Substitutions in an antibody Fv against a DUF6894 domain-containing protein

The target is a DUF6894 domain-containing protein from Sphingomonadaceae: MPRFFFHVHNGHGETHDDEGLDLPGQSHARSVAIDSIRSILAEEARHGLIDLQGHIDITEGADVLFTIAFTEAFELKLPVGSNA

The starting Fv, numbered sequentially along each chain: VH: EVQLQESGPSLVKPSQTLSLTCSVTGDSESLYALSWIRKFPGNKLEYMGYIEDDGYALYHPSLKSRISITRDTSKNQHYLQLSSVTTEDTATYYCANTRLRYWGEGTLVTVSA VL: DIVLTQSPATLSVTPGDSVSLSCRASQSILDRLHWYQQKSHESPRLLIKYASELYSGIPSRFSGSGSGTDFTLSINSVETEDFGMYFCQQAFSERRTFGGGTKLEIK

Here is the predicted structure of the unmutated complex.
Amino acid sequence: MPRFFFHVHNGHGETHDDEGLDLPGQSHARSVAIDSIRSILAEEARHGLIDLQGHIDITEGADVLFTIAFTEAFELKLPVGSNA
Amino acid sequence: EVQLQESGPSLVKPSQTLSLTCSVTGDSESLYALSWIRKFPGNKLEYMGYIEDDGYALYHPSLKSRISITRDTSKNQHYLQLSSVTTEDTATYYCANTRLRYWGEGTLVTVSA
Amino acid sequence: DIVLTQSPATLSVTPGDSVSLSCRASQSILDRLHWYQQKSHESPRLLIKYASELYSGIPSRFSGSGSGTDFTLSINSVETEDFGMYFCQQAFSERRTFGGGTKLEIK
Repeated sequence: MPRFFFHVHNGHGETHDDEGLDLPGQSHARSVAIDSIRSILAEEARHGLIDLQGHIDITEGADVLFTIAFTEAFELKLPVGSNA
Repeated sequence: EVQLQESGPSLVKPSQTLSLTCSVTGDSESLYALSWIRKFPGNKLEYMGYIEDDGYALYHPSLKSRISITRDTSKNQHYLQLSSVTTEDTATYYCANTRLRYWGEGTLVTVSA
Repeated sequence: DIVLTQSPATLSVTPGDSVSLSCRASQSILDRLHWYQQKSHESPRLLIKYASELYSGIPSRFSGSGSGTDFTLSINSVETEDFGMYFCQQAFSERRTFGGGTKLEIK
């Protein structure tokens, strides 16, 4: 199984993944990254912050295979009320 | 060194299914996922989709109802099927690895009555 | 999907000229932009990866710059072998997309 690494970039900087995870393919790596983003943001939300300025890089060796922005892990619905 | 070669009919009639094979030879380090790309007349490229070693496939949304990407790992072959073709599917079809570093030579498929 | 807009559509130059090709993304793609060259009857050839990293075996007259949404491919002193199509491609998303291309042709 290929080994994927998950490097987190957010307002606190970069958190490198030095261990990685053996997964069957990129679809599994995407699911792991999505779950990680949701976990990070859920913890921040407990402290009154929802900061979507971040992403996870999924790498194999030195190559970035793809990137998931924090905004991609959620469907955000905001109230309409710009003139209220 | 990895080599990719597309093969299949060069002429397909409208409403039929376009079927292509990508054969992979040489150093196989990059074979666990493969992409299909096509180049239309007028030099526009479209990323059609890819398949991973575990069989997961991701397709361009406009093709999702007509496209199938499959493989046979025992033969080192990948397959593209595009159903219900029209003349707008006339293009040069390429296979490539997911990082798009290694490309096949491409094969022109013409859809004509 | 992430749209890449290349300009100009065609660039006519004399060998020895220096040129720059533009690629603009519809959203930030960080540095996940790659540049390809395609000559007639050939498959695309990778030139630059991650906006600015020269791929192995590519002549040093090619260089890339930019990040976020605005990217540039530069060719210092164009040679006759450089004429052809140039495409940018984003690798930020798993759904790769390509720019519309710039044709570099002899004047």

All structures here are computer models, and every effect on binding is predicted from them rather than measured.

The first trial is H:Y56->H/L:R32->T, where H: and L: mark the heavy and light chains and target residues take no prefix. In the starting design, our reference, H:Y56 of CDR-H2 rests against S27. L:R32 of CDR-L1 forms a salt bridge with D57, touches V64 and hydrogen-bonds to T67. The pair is predicted to destabilize the complex greatly. No reliable binding mode emerges, and the two substitutions cannot be judged separately.

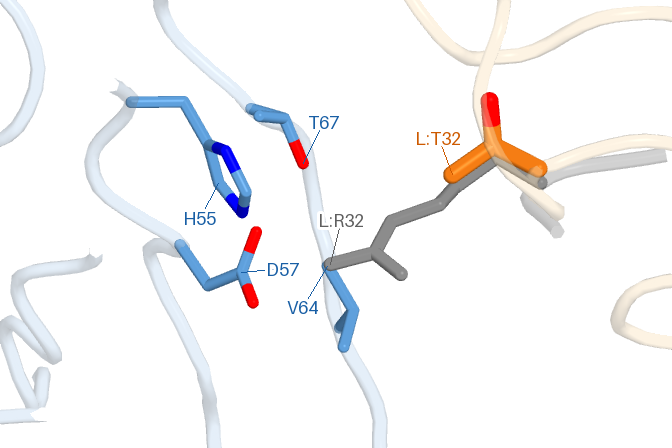
L:R32->T overlaid on the reference pose near H55, D57, V64 and T67, with the old side chain gray, the new one orange and target residues blue. In every panel, a dashed line is a polar contact in that particular model; the text goes by what most predictions agree on, which may be fewer bonds.

Trial 2, L:A91->W, replaces a CDR-L3 alanine that only grazes L65 and F66. The prediction is a less stable complex. The model cannot place this variant with confidence, perhaps because the indole ring needs more room than the target strand leaves.

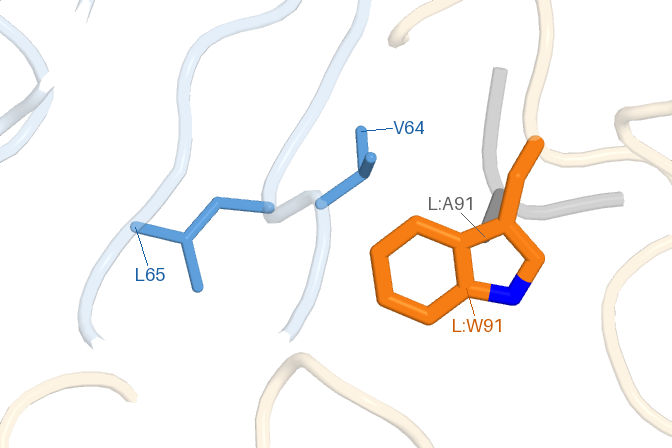
L:A91->W beside V64 and L65.

Trial 3 makes the single substitution L:R32->L, at the arginine that contacts D57, V64 and T67. This is predicted to destabilize the complex, and the pose becomes uncertain. Leucine could offer V64 a hydrophobic surface, but it has neither a charge for D57 nor a side-chain donor for T67, which probably matters more.

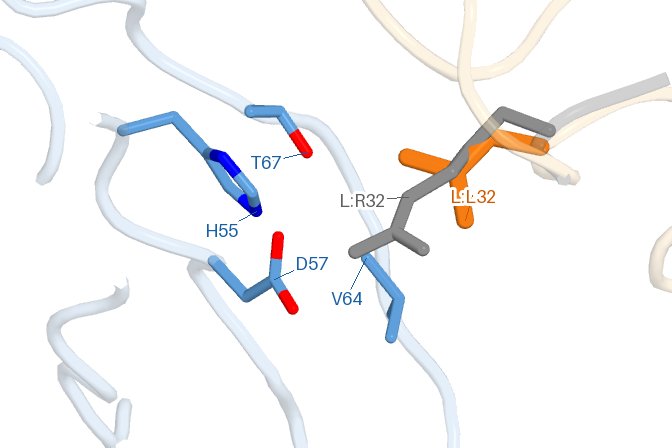
L:R32->L with H55, D57, V64 and T67.

In trial 4, L:E94->L changes a CDR-L3 glutamate that pairs with R30 on the target helix and lies against F66. A large destabilization is predicted, with no dependable pose. Although leucine might suit the phenylalanine, it would leave R30 without its partner, so the negative charge seems important.

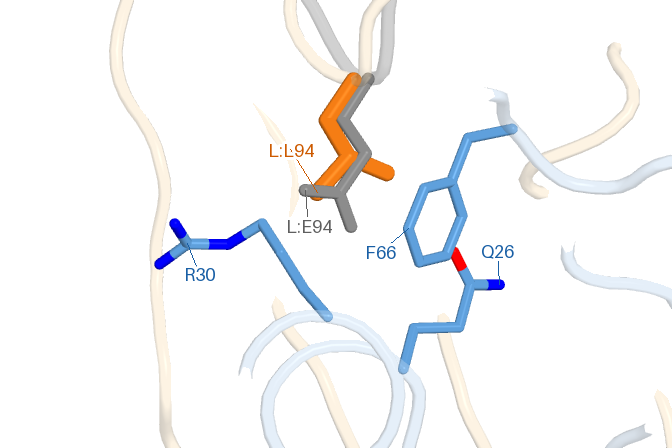
L:E94->L with Q26, R30 and F66.

Trial 5, L:R32->F, puts an aromatic ring in place of the arginine that reaches D57, V64 and T67. The complex is predicted to be much less stable, and its arrangement is unresolved. Like leucine, phenylalanine cannot form the salt bridge, and its rigid ring may be harder to accommodate.

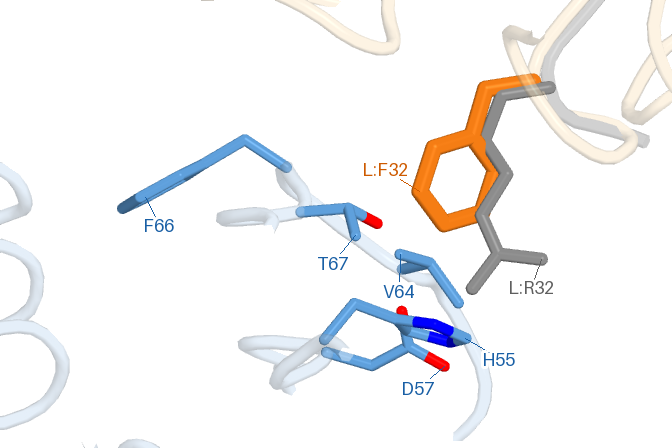
L:R32->F overlaid on the reference pose among H55, D57, V64, F66 and T67.

Trial 6 is H:D54->N in CDR-H2, where the aspartate touches P24 and hydrogen-bonds to H28. The substitution is predicted to stabilize the complex greatly, and the variant becomes the reference. Asparagine keeps the bond to H28 but gives up P24. Elsewhere, H:Y32 gains contact with G25 and Q26, and H:R99 gains a hydrogen bond to the E60 backbone. A neutral amide of nearly the same shape may let the heavy chain settle more closely against this acidic target.

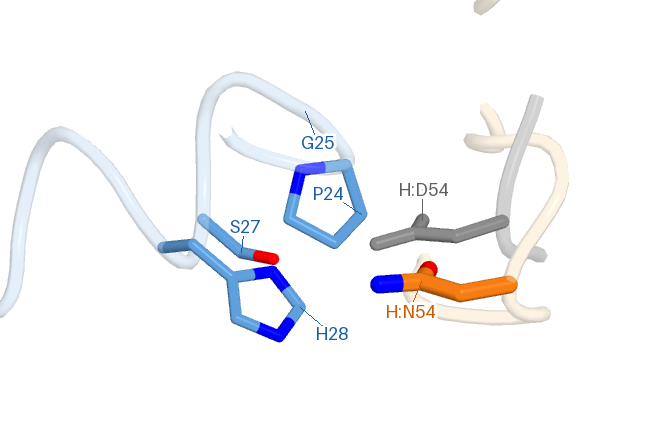
H:D54->N with P24, G25, S27 and H28.

Trial 7, H:Y56->L, exchanges the tyrosine lying against S27 for an aliphatic residue. The predicted result is a strongly destabilized complex with no well-defined pose. Hydrophobicity alone appears insufficient here, and the flat ring or its hydroxyl may be needed beside the helix.

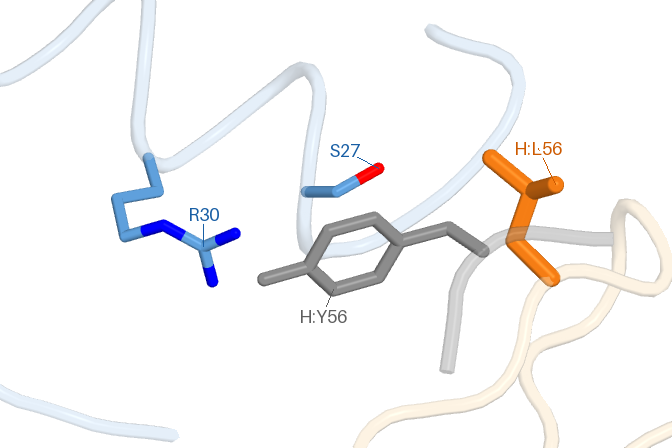
H:Y56->L near S27 and R30.

Trial 8 is H:R101->Y in CDR-H3. In the current reference, this arginine forms a salt bridge with D63. The complex is predicted to become more stable, so the tyrosine is carried forward. It both hydrogen-bonds to D63 and lies against it. Since H:R99 already supplies a positive partner for D63, a ring with a hydroxyl may add more than another charge does.

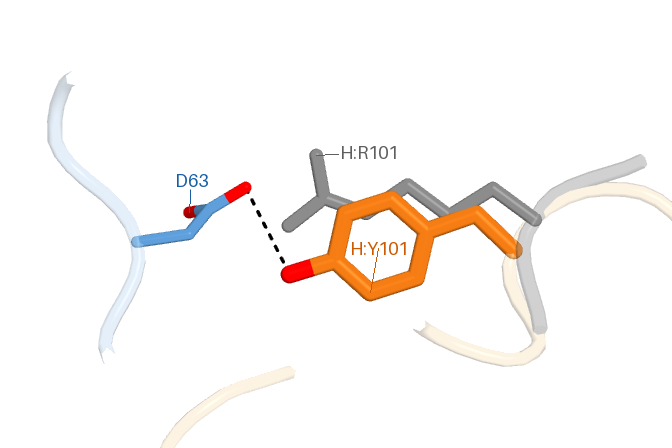
H:R101->Y beside D63.

Trial 9 combines H:R99->K/L:F92->Y. H:R99 of CDR-H3 forms salt bridges with E60 and D63, bonds to the E60 backbone and touches D63 and L65. L:F92 of CDR-L3 rests on T67 and shares a backbone-to-backbone hydrogen bond with it. Together the substitutions are predicted to stabilize the complex, and both enter the reference. Lysine keeps both salt bridges and lies along E60, D63 and L65, but loses the backbone bond. Tyrosine repeats the contacts of phenylalanine. These small differences do not clearly explain the gain, and neither substitution can be credited alone.

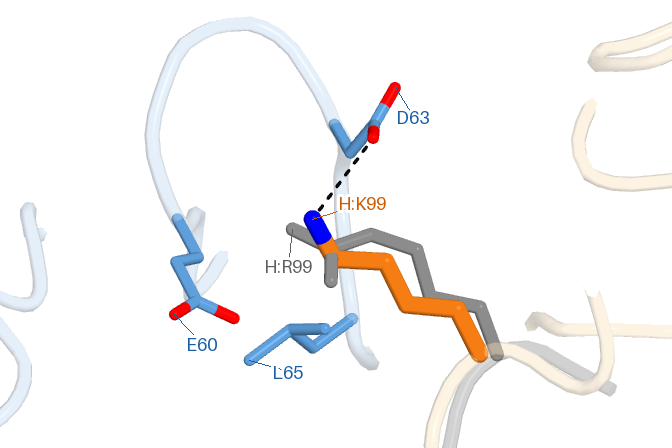
H:R99->K with E60, D63 and L65.

In trial 10, L:S93->L enlarges a CDR-L3 serine that has only marginal contact with F66. The model predicts a large loss of stability. Leucine makes no more of F66 than serine does, while neighboring L:E94 loses a hydrogen bond to Q26. The larger side chain may disturb the loop that positions this glutamate.

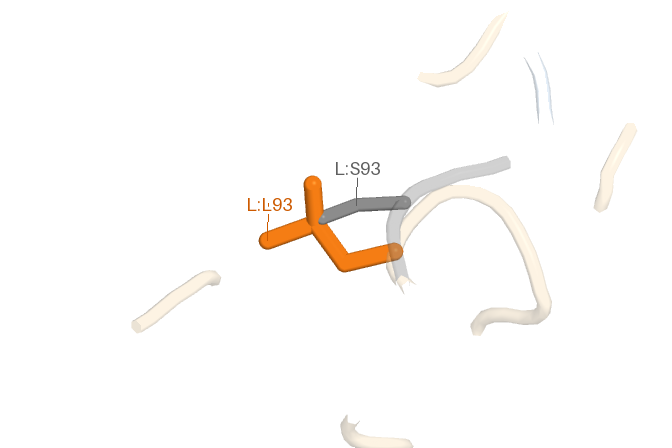
L:S93->L, with no target residue close enough to be drawn.

Trial 11, H:Y56->S, swaps the ring that meets S27 for a small polar side chain. This is predicted to destabilize the complex substantially. Serine holds no consistent contact with the target, and H:Y32 loses P2, F4 and G25. H:D53 now touches P2 and H:N54 touches P24, while H:E29 comes close to the like-charged E60. Taken with the leucine result, this suggests that the tyrosine ring helps set the position of the heavy-chain loops.

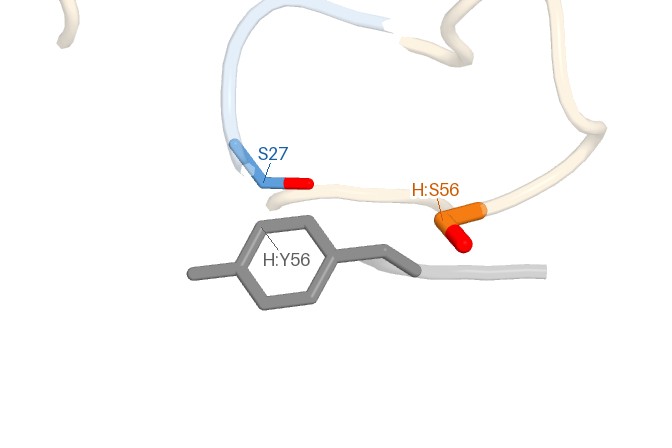
H:Y56->S beside S27.

Trial 12 is L:R32->S, at an arginine that in this reference pairs with D57 and touches V64. A much weaker complex is predicted, and no trustworthy pose is found. Serine is polar but short and uncharged, so the position probably needs the reach and charge of arginine.

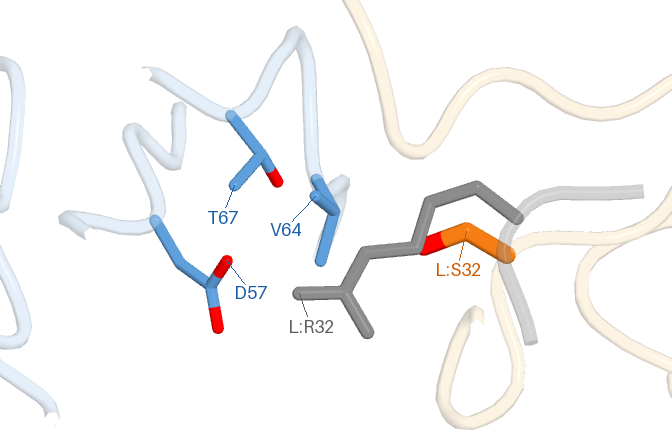
L:R32->S with D57, V64 and T67.

Trial 13 joins H:Y101->Q/L:A91->T. The tyrosine lies against D63 and hydrogen-bonds to it, while the alanine brushes V64, L65 and F66. Stability is predicted to fall sharply, and the binding mode is uncertain. Glutamine lacks the ring and threonine adds a branch close to the strand, so either could be responsible.

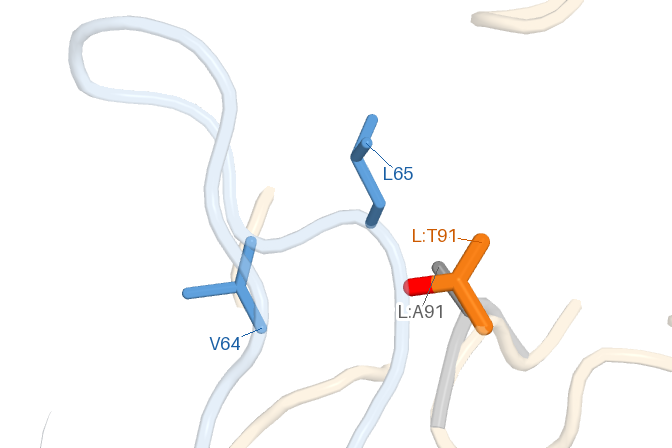
L:A91->T near V64 and L65.

Trial 14, L:R32->N/L:K49->Y, alters the arginine that contacts D57 and V64 and a framework lysine that forms a salt bridge with D63. The combination is predicted to be strongly destabilizing, with no settled pose. Removing two positive charges opposite an acidic surface is a plausible cause, though the share due to L:K49 is unknown.

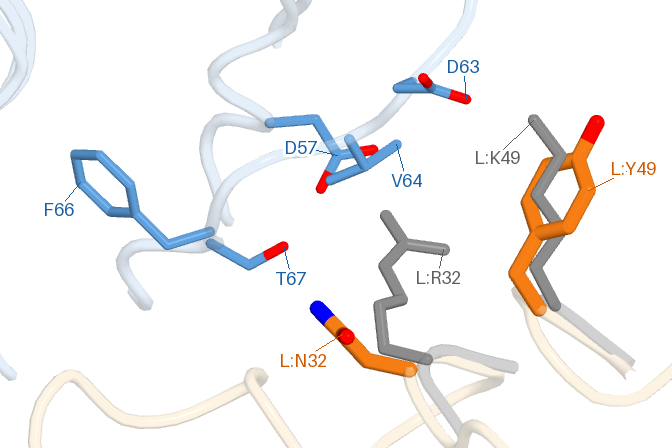
L:R32->N/L:K49->Y overlaid on the reference pose with D57, D63, V64, F66 and T67.

Trial 15 makes H:Y50->L in CDR-H2, where the tyrosine only skims Q26. Predicted stability is essentially unchanged, and the reference keeps its tyrosine. Leucine touches Q26 just as lightly, suggesting that this ring contributes little to the interface.

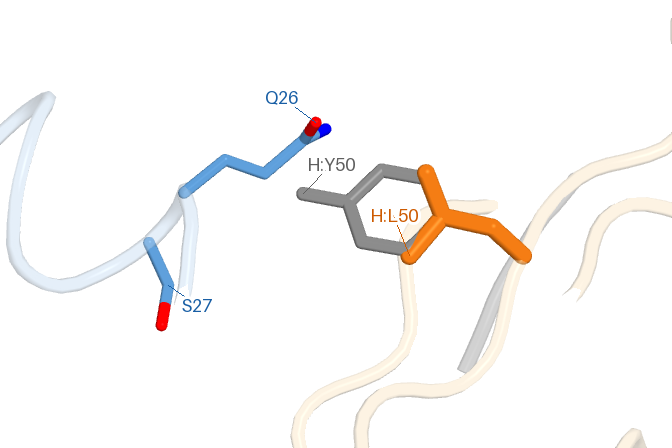
H:Y50->L near Q26 and S27.

In trial 16, H:Y101->G removes the side chain that covers and hydrogen-bonds to D63. A marked destabilization is predicted, and the model cannot settle on a pose. Glycine offers D63 no side-chain partner and may also loosen CDR-H3.

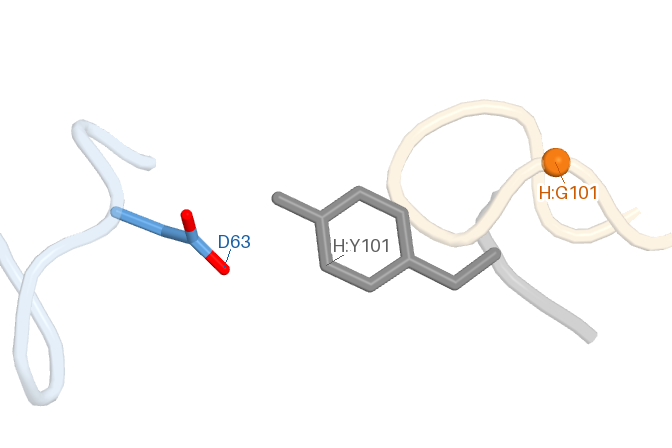
H:Y101->G beside D63.

Trial 17, L:A91->H, replaces the alanine at the fringe of V64, L65 and F66. The substitution is predicted to destabilize the complex. Histidine makes fuller contact with L65, so the contacts alone do not explain the loss. As with tryptophan, a ring may crowd this site, and histidine would also bring polar atoms against a hydrophobic residue.

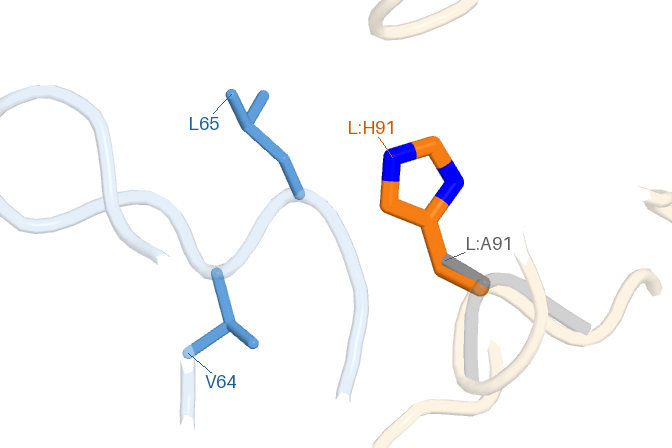
L:A91->H with V64 and L65.

Trial 18 is L:R32->Y/L:Y50->W. The arginine contacts D57 and V64, while L:Y50 of CDR-L2 lies against D63 and V64 and hydrogen-bonds to the V64 backbone. The complex is predicted to be far less stable, and its geometry is unresolved. Losing the D57 salt bridge could be enough, given the single substitutions at L:R32, so the effect of tryptophan remains unknown.

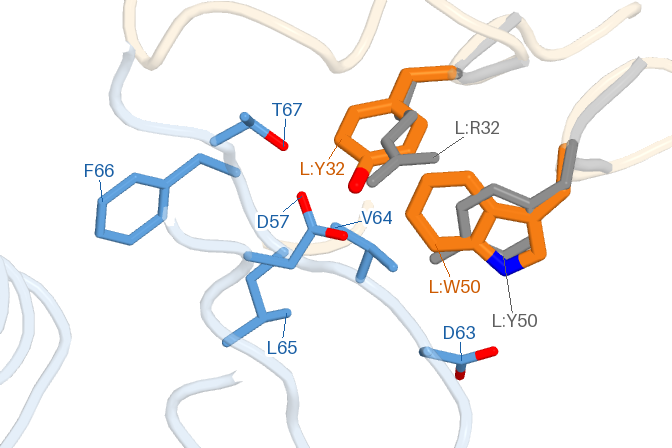
L:R32->Y/L:Y50->W overlaid on the reference pose with D57, D63, V64, L65, F66 and T67.

The best design overall is the reference established in trial 9, carrying H:D54->N/H:R99->K/H:R101->Y/L:F92->Y. It has a confidently modelled interface and is predicted to form a much more stable complex than the starting design.

Its sequences are: VH: EVQLQESGPSLVKPSQTLSLTCSVTGDSESLYALSWIRKFPGNKLEYMGYIEDNGYALYHPSLKSRISITRDTSKNQHYLQLSSVTTEDTATYYCANTKLYYWGEGTLVTVSA VL: DIVLTQSPATLSVTPGDSVSLSCRASQSILDRLHWYQQKSHESPRLLIKYASELYSGIPSRFSGSGSGTDFTLSINSVETEDFGMYFCQQAYSERRTFGGGTKLEIK

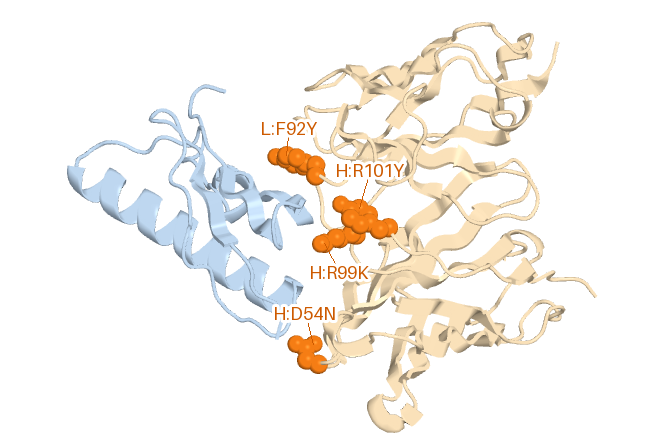
The whole final complex, with the target pale blue, the binder pale orange and the side chains that differ from the start as orange spheres.

For this target, the predictions favor a binder that matches the charges along the strands and on the helix. D57 calls for arginine at L:32, where every replacement tried lowers predicted stability, and R30 favors glutamate at L:94. E60 and D63 are met by a long basic residue at H:99, with L:K49 also reaching D63. At H:101, tyrosine suits D63 better than arginine or glycine does.

Around the start of the helix, the predictions favor neutral asparagine at H:54 for H28 and tyrosine at H:56 against S27. The best model also uses H:Y32 at P2, F4, G25 and E60, H:E52 at G25 to S27, and L:L30 at H55, while L:Y50, L:R96 and L:Y92 hydrogen-bond to the backbone of V64, L65 and T67, respectively. None of these positions is tested alone.

The changes to avoid, by these predictions, are neutralizing L:R32 or L:E94, removing the rings at H:56 or H:101, and adding bulk at L:91 or L:93. Light contact does not guarantee freedom to substitute: H:50 accepts leucine, but those two CDR-L3 positions appear to need their small side chains.